User: The target is a PEP-CTERM protein-sorting domain-containing protein from Gammaproteobacteria.

Target sequence: MKLHLFSLATILSLVSFSTHATPILSSFTQPAVYFSQDHSLGYAFSSDTDTTVTALGFFDSNSDGLSADHEVGLWDASGSLLGLVDLSAGTGESLIDEFRYGFLSTGVNLLAGLTYYLAGTTNADDWVYQASDIVMDTGINYLGSYYTPNVGGSAKFPPILAPSREYMTVNALTAVRIPEPETILMFTLGLLGLKLSRRSIVKK

Starting minibinder: MTEQEKKVGERFDKFIKEAKTDKDYFDFLANLSREDLSWLHLYIIENYEPDSEEFKVFMKQYKKVIRKRKQ

Here is the predicted structure of the unmutated complex.
């Protein structure tokens, strides 16, 4: 009888996945923020796994709104721009854990083990420059903070390694695909139902 | 550190060897090009402690110069 094969195929077709957005910078201790103008500041990182960046963010001190507009860019190790967001002053941009995010129209795929750079424009606004206790998300490696002067005010690749400071004013969200618990339950129930169906047939 | 950052940083280090007023800081900063001021700010961030008097006065006067230039 092919009925149990058809039922198994139907249950397997219900397997689904969901996507969760996770910041690459999980937490840090911030001793001070300082007023800054005409810079591009941020950091380099790598991921242990292939991943997709969906949003770029800028720190909102006290979560009460950005004091200025900011551009946040994502670059590869050659200095080629991979993604760019414009964040408007105020409270309009999405807030996650004290960072305001702009979403990329097309996600940026990062390859495992390669170095990428994240940096934002300073526009006469507060900036995080001396962070401690930096915790990156699982599988994300902090590779140092980077800077350059930026009189033009547009996102600019920061090629200079900061020897003693941490510029943790920017962040990014990555996408993670996770099987939904209900999908796993439905698959398990399907297998159990198939076993029970066979057992019923064997009865007197 | 770049040569530009080093040069402007050393000018600042020489400037502060003797006690300086808030006005002395403002005048020093206001006479820098926009690009040199950007390099100097980075030098201060990298090389001075936040609780030092020099850092505090610098940041106060830096903010005033930036705000004046935006007018």
């Amino acid at each position: 009888m092919k009925l149990h094969l058809f039922s198994l195929a139907t249950i397997l077709s219900l397997v689904s996945f969901s996507t969760h957005a996770t910041p690459i910078l999980s937490s840090f201790t911030q001793p001070a923020v300082y007023f800054s103008q005409d810079h591009s500041l941020g950091y380099a990182f790598s991921s242990d796994t292939d991943t997709t960046v969906t949003a770029l963010g800028f720190f909102d001190s006290n979560s009460d709104g950005l004091s200025a507009d900011h551009e946040v860019g994502l670059w590869d190790a050659s200095g080629s721009l991979l993604g760019l967001v414009d964040l408007s002053a105020g409270t309009g941009e999405s807030l996650i854990d004290e960072f305001r995010y702009g979403f990329l129209s097309t996600g940026v795929n990062l390859l495992a083990g390669l170095t990428y750079y994240l940096a934002g424009t300073t526009n006469a606004d507060d900036w995080v420059y001396q962070a401690s206790d930096i915790v990156m998300d699982t599988g994300i490696n902090y590779l140092g903070s980077y800077y350059t002067p930026n009189v033009g005010g547009s996102a600019k690749f920061p090629p200079i390694l900061a020897p003693s400071r941490e510029y943790m004013t920017v962040n990014a969200l990555t996408a993670v695909r996770i099987p939904e618990p209900e999908t796993i339950l439905m698959f398990t129930l399907g297998l159990l139902g198939l076993k029970l169906s066979r057992r019923s047939i064997v009865k007197k | 550190m770049t040569e530009q950052e080093k040069k402007v940083g050393e000018r600042f280090d020489k400037f502060i060897k003797e006690a300086k007023t808030d006005k002395d800081y403002f005048d020093f900063l206001a006479n820098l090009s926009r690009e040199d001021l950007s390099w100097l700010h980075l030098y201060i961030i990298e090389n001075y402690e936040p609780d030092s008097e020099e850092f505090k006065v610098f940041m106060k006067q830096y903010k005033k110069v930036i705000r004046k230039r935006k007018q």

Expert: All structures, and all calls on whether binding rises, falls or holds, are computed rather than measured.

User: Does L42F with I45F improve the binder's affinity?

Expert: Yes, predicted affinity improves, and this mutant becomes the incumbent. Both positions lie in binder helix 3. Phe42 keeps leucine's contacts with target His39 and Tyr147, and trades Pro149 for Leu41, Thr148 and Tyr167. Phe45 keeps target Tyr129 and a backbone hydrogen bond to Arg165, while its other packing shifts from Arg165 and Tyr167 to Tyr34 and Trp127. Larger rings probably suit this aromatic surface, though neither mutation can be credited alone.

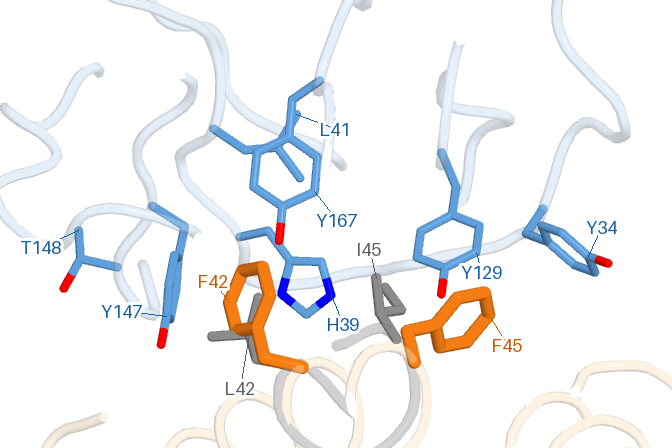
L42F and I45F, with old side chains gray and new ones orange, beside target residues in blue, including Tyr34, His39, Tyr129 and Tyr147. The close-ups each come from a single predicted structure, whose polar contacts are dashed; the description keeps to bonds found in a majority of the models.

User: Is E5D with K63I a help, a hindrance, or neither?

Expert: A large predicted hindrance. In binder helix 1, the shorter Asp5 still hydrogen-bonds to target Tyr147 but no longer packs against it. In helix 4, Ile63 meets target Phe35 as lysine did. Binder His41 also loses its bond to the Phe35 backbone, so small losses may add up.

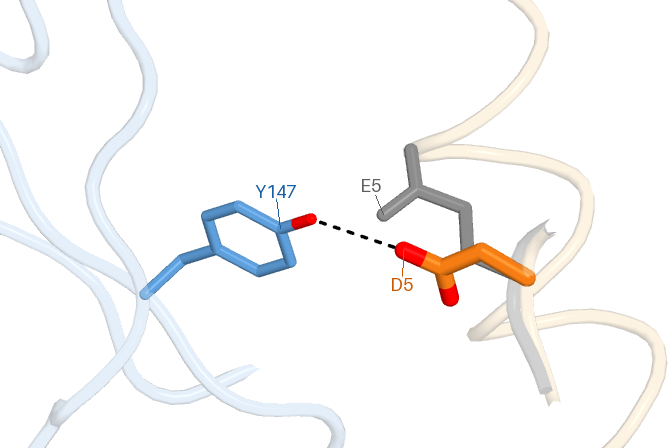
E5D beside target Tyr147.

User: What verdict would you give P50E with M59D?

Expert: Favourable; modelled binding goes up, and both join the incumbent. Binder Pro50, in a loop, only grazed target Tyr34, whereas Glu50 hydrogen-bonds to Tyr129 and forms a salt bridge with Arg165. In helix 4, Met59 brushed target Phe35, whereas Asp59 hydrogen-bonds to Tyr34. Binder His41 switches its bonding to Tyr34 too. Giving these polar groups partners plausibly explains the gain.

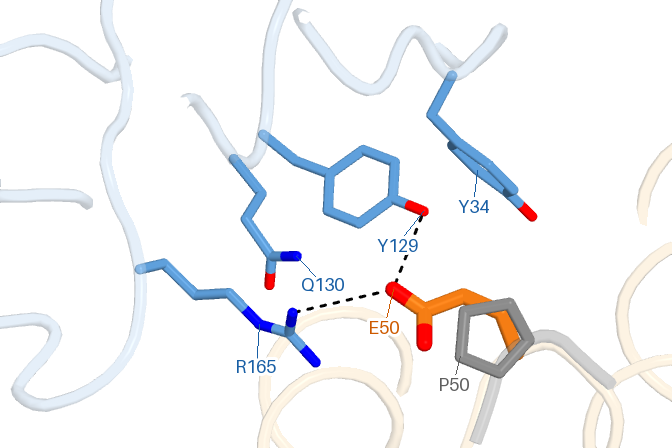
P50E with target Tyr34, Tyr129 and Arg165.

User: Any binding benefit from F42R with E46K?

Expert: None. It's a severe predicted liability, with no reliable docking. Binder Phe42 sat among target aromatics, and Glu46, also in helix 3, hydrogen-bonded to target Ser164. Burying one charge and reversing another may disrupt both patches.

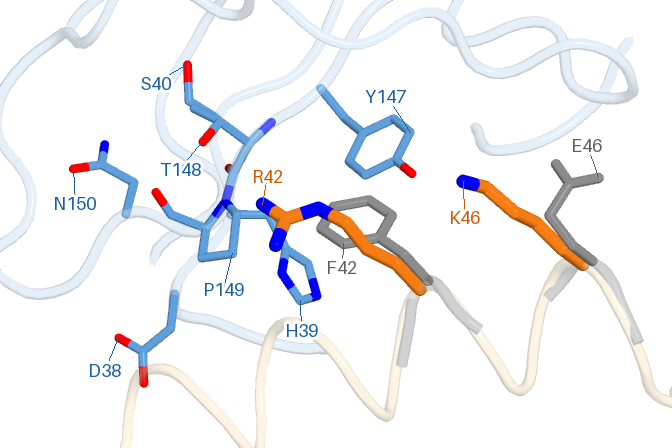
F42R and E46K overlaid on the incumbent's pose, near target Asp38, His39 and Tyr147.

User: Does S38N with F42M improve affinity?

Expert: No, predicted affinity drops sharply, and the binder's placement is uncertain. In helix 3, Ser38 hydrogen-bonded to target His39 and the Asp38 backbone. Asparagine may be too long there, while methionine lacks Phe42's flat ring.

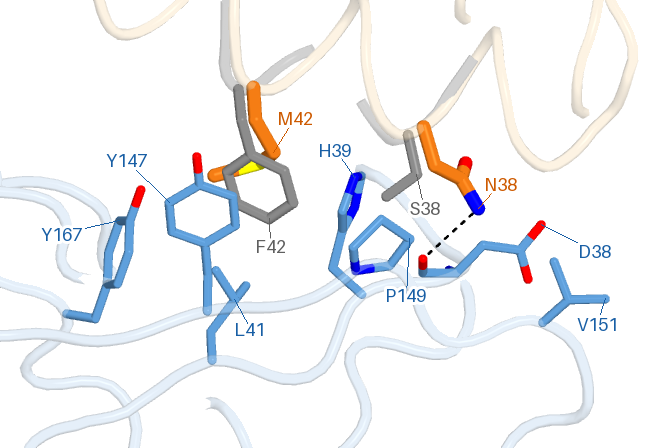
S38N and F42M with target Asp38, His39 and Tyr147.

User: Does E5L with S38L help, hinder, or neither?

Expert: It hinders greatly in the predictions. Binder Leu5 scarcely reaches target Tyr147, and Leu38 still rests against target Asp38 and Pro149. Both positions lose their hydrogen bonds, which nonpolar bulk apparently cannot replace.

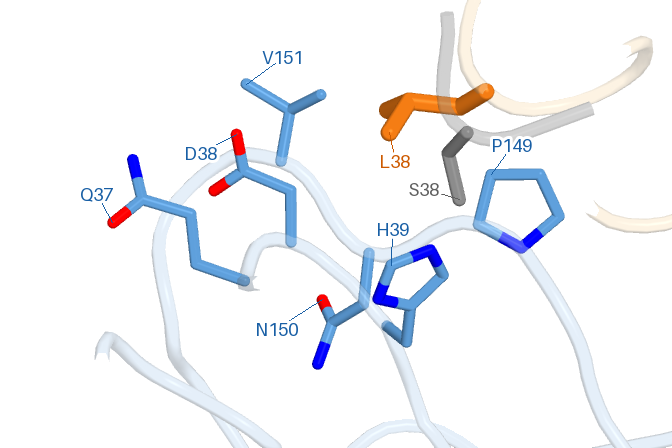
S38L with target Asp38, His39 and Pro149.

User: Your verdict on F42V with K70G?

Expert: Unfavourable; computed binding falls steeply, with no dependable pose. Valine is probably too short to span Phe42's site. Binder Lys70 only skimmed target Gln37 and Ala124, though glycine could loosen the end of helix 4.

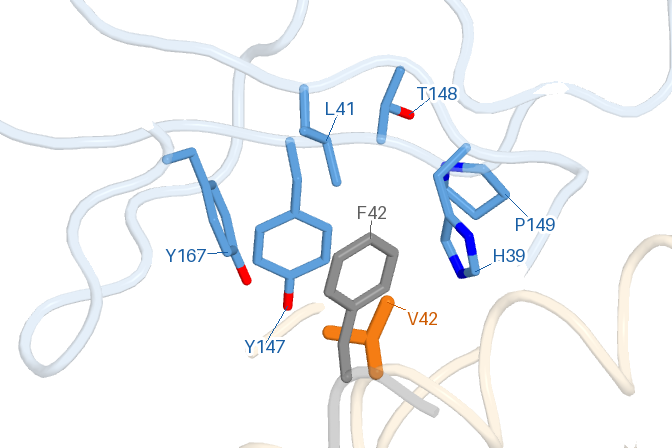
F42V with target His39, Leu41, Tyr147 and Tyr167.

User: Any benefit from F42I with E50Y?

Expert: None. The predicted cost is large. Binder Ile42 retains target His39 and Tyr147 but misses Leu41 and Tyr167. Binder Tyr50 lies against target Tyr129, without glutamate's hydrogen bond or its salt bridge to Arg165. Either loss could matter.

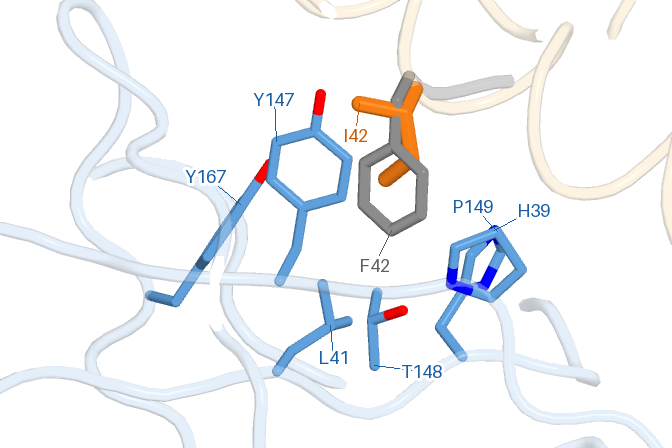
F42I with target His39, Leu41, Tyr147 and Tyr167.

User: Does affinity improve with E35K and F55D?

Expert: No, it is predicted to plunge, and no trustworthy complex emerges. Glu35 in binder helix 3 touched target Pro149, and Phe55 in helix 4 touched target Tyr34. Reversing one charge or replacing a ring with another charge might be responsible.

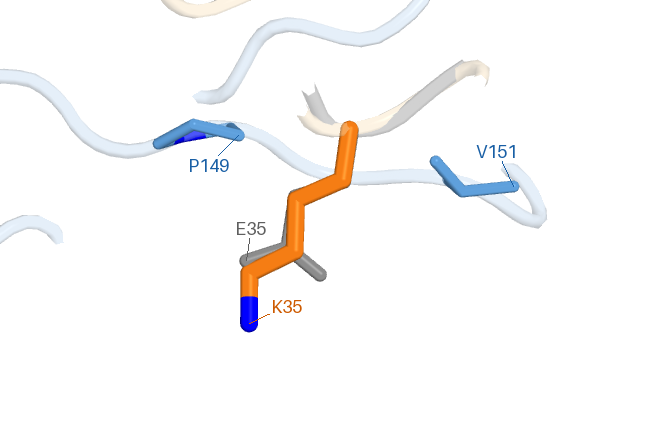
E35K overlaid on the incumbent's pose, beside target Pro149 and Val151.

User: F42L with F45I: help, hindrance, or neither?

Expert: A predicted hindrance. Both positions return to their starting residues. Binder Ile45 keeps all of Phe45's partners, but Leu42 gives up target Leu41 and Tyr167 for Pro149. That suggests reach at position 42 matters, although the pair doesn't isolate it.

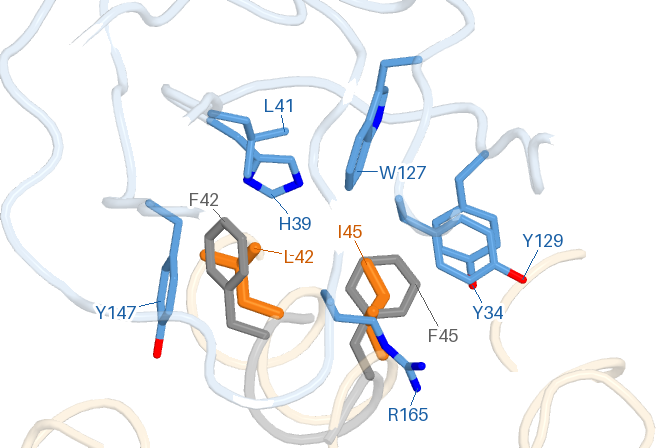
F42L and F45I with target Tyr34, His39, Trp127 and Tyr147.

User: How would you judge E5R with E46K?

Expert: Unfavourable; expected binding goes far down, and the binder finds no settled position. Its glutamates hydrogen-bonded to target Tyr147 and Ser164. Positive side chains cannot accept such bonds, and target Arg165 may repel the new lysine.

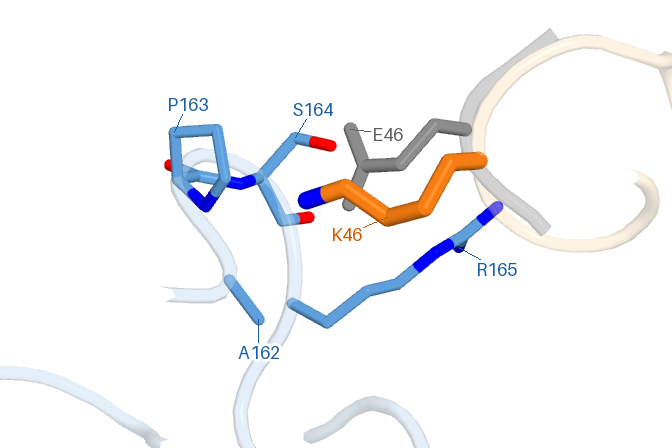
E46K overlaid on the incumbent's pose, near target Pro163, Ser164 and Arg165.

User: Any gain from R34A with E35D?

Expert: None. It's a major predicted liability. In binder helix 3, Ala34 makes a backbone hydrogen bond to target Gln37 but forfeits arginine's salt bridge with Asp38 and contact with Val151. Binder Asp35 loses target Pro149, and binder Ser38 lets go of Asp38. This end of the helix seems to lose its anchoring.

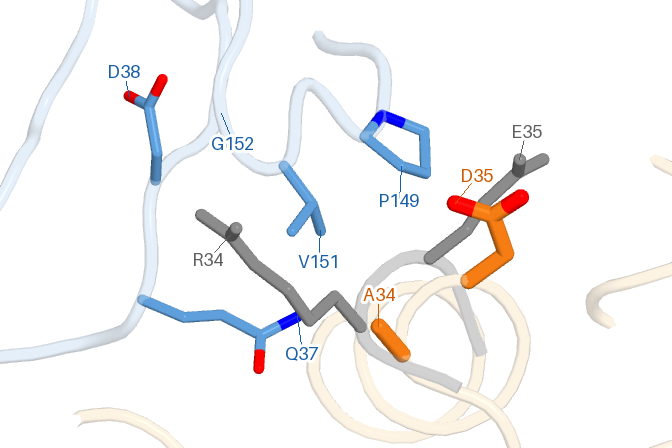
R34A and E35D with target Gln37, Asp38, Pro149 and Val151.

User: Does E35H with K63L raise affinity?

Expert: No, modelled affinity drops heavily, leaving no credible pose. Binder Glu35 and Lys63 lay against target Pro149 and Phe35 respectively, but those contacts don't explain so large a loss.

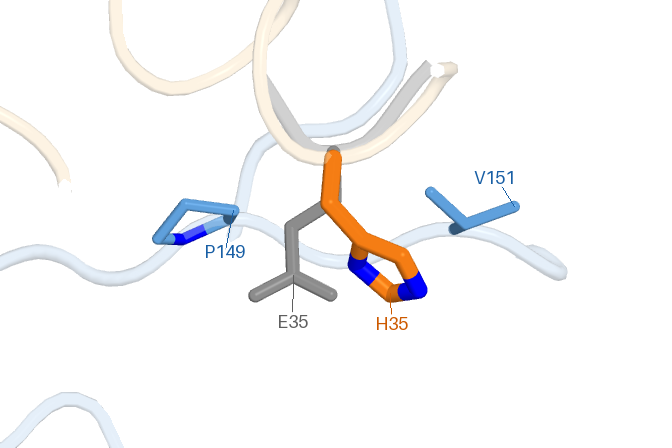
E35H overlaid on the incumbent's pose, beside target Pro149 and Val151.

User: Is E5V with F42W a help or a hindrance?

Expert: A serious predicted hindrance, with the docking unresolved. Valine cannot make binder Glu5's hydrogen bond to target Tyr147, and tryptophan may overfill Phe42's site.

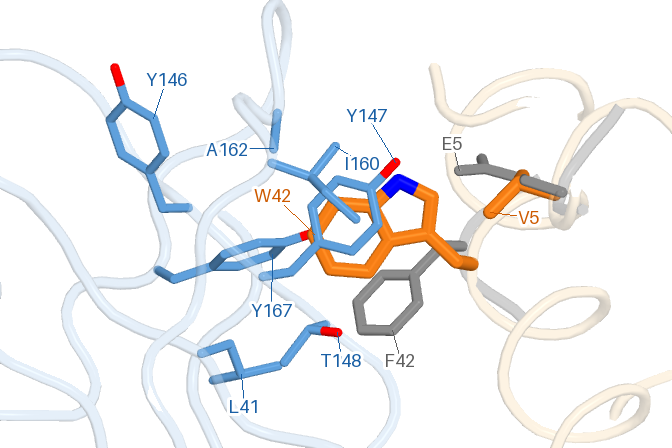
E5V and F42W overlaid on the incumbent's pose, near target Leu41, Tyr147 and Tyr167.

User: What's the verdict on E5A with F45W?

Expert: Unfavourable; computed binding goes down. Binder Ala5 loses target Tyr147. Binder Trp45 keeps target Tyr34, Tyr129 and the backbone bond to Arg165, but stops packing against Trp127 and Arg165. The bigger ring may fit less well, or the cost may come from position 5.

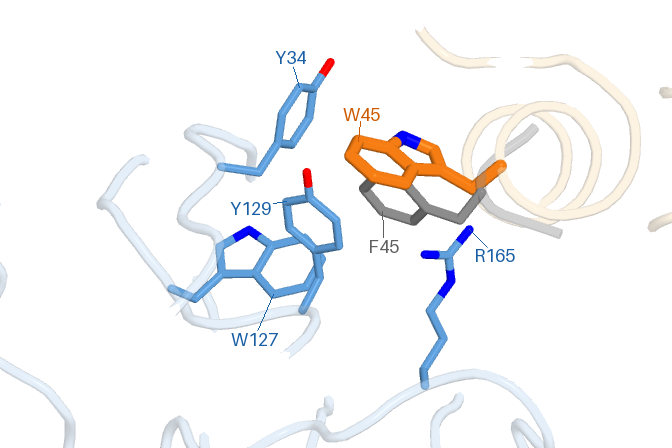
F45W with target Tyr34, Trp127, Tyr129 and Arg165.

User: Any binding benefit from F55I with F58V?

Expert: Yes, a predicted benefit, making this mutant the incumbent. In binder helix 4, Phe55 rested on target Tyr34 and Phe58 just brushed it. Neither smaller replacement holds a steady target contact, so the contacts don't explain the gain. The binder's own helices may pack differently.

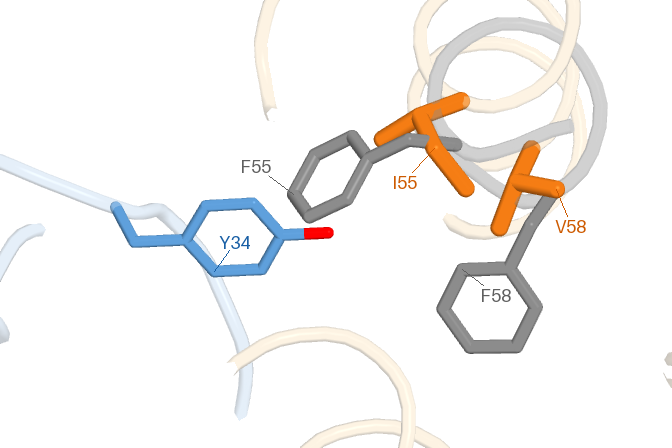
F55I and F58V with target Tyr34.

User: Does F42L with Y62Q improve affinity?

Expert: No, predicted affinity falls a long way, with no reliable placement. Leucine probably reaches less of Phe42's site, as before. Tyr62, in binder helix 4, lay against target Ser36 and hydrogen-bonded to the Gln37 backbone, a combination glutamine may not manage.

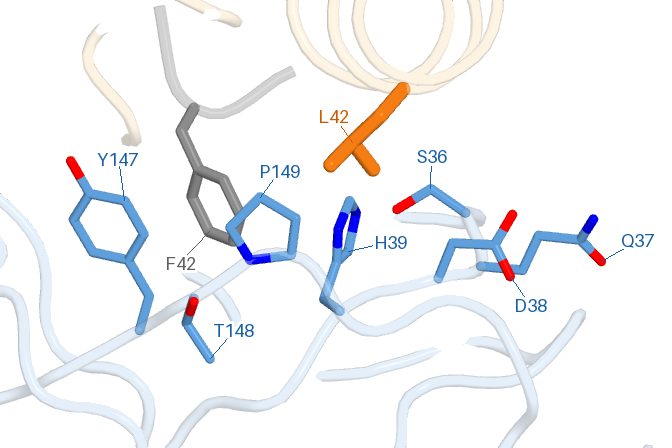
F42L overlaid on the incumbent's pose, near target His39, Tyr147 and Pro149.

User: R34A with H41F: help, hindrance, or neither?

Expert: A large predicted hindrance. In binder helix 3, Phe41 adds contacts with target Ser36 and Trp127 but lacks histidine's hydrogen bond to Tyr34. As in the other R34A mutant, binder positions 34 and 38 both lose target Asp38, which points to the missing arginine without proving it.

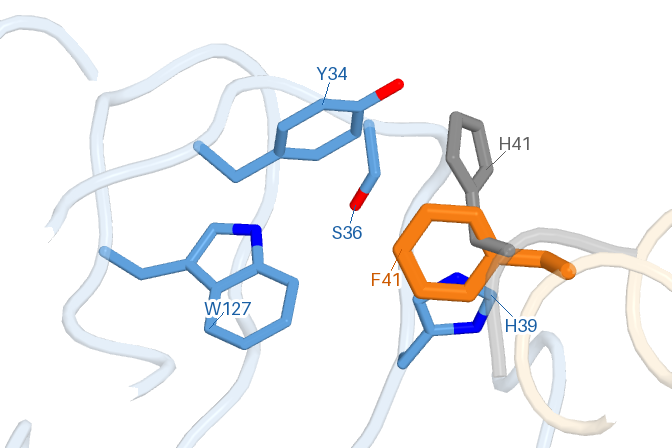
H41F with target Tyr34, Ser36, His39 and Trp127.

User: Which design is best overall?

Expert: The incumbent carrying L42F, I45F, P50E, F55I, F58V and M59D. It is predicted to bind far better than the start, with a confidently modelled interface.

Final sequence: MTEQEKKVGERFDKFIKEAKTDKDYFDFLANLSREDLSWLHFYIFENYEEDSEEIKVVDKQYKKVIRKRKQ

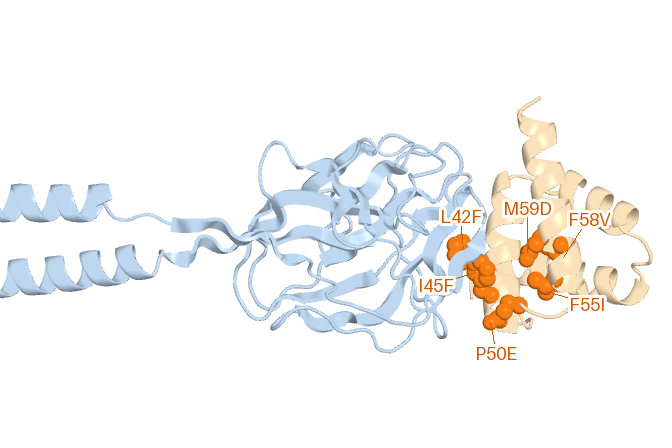
The final complex, target pale blue and binder pale orange, with side chains that differ from the start as orange spheres.

User: What does this target want from a binder?

Expert: The predictions favor a helix that lays Phe42 across target His39, Leu41, Tyr147 and Tyr167, and Phe45 against target Tyr34 and Trp127.

Around those rings, they favor polar binder side chains of the right length: Arg34 for target Asp38, a small Ser38 for Asp38 and His39, Glu5 for Tyr147, Glu46 for Ser164, His41 and Asp59 for Tyr34, and Tyr62 for the Gln37 backbone. Smaller hydrophobic residues suit binder positions 55 and 58. Binder Glu50 is retained, though its contacts with target Tyr129 and Arg165 don't persist in the final model.

The predictions disfavor mutants that replace the binder's Phe42, remove its Arg34 salt bridge, alter Glu5 or Glu35, enlarge Ser38 or put lysine at 46. Because the mutations come in pairs, each single-position preference remains an inference.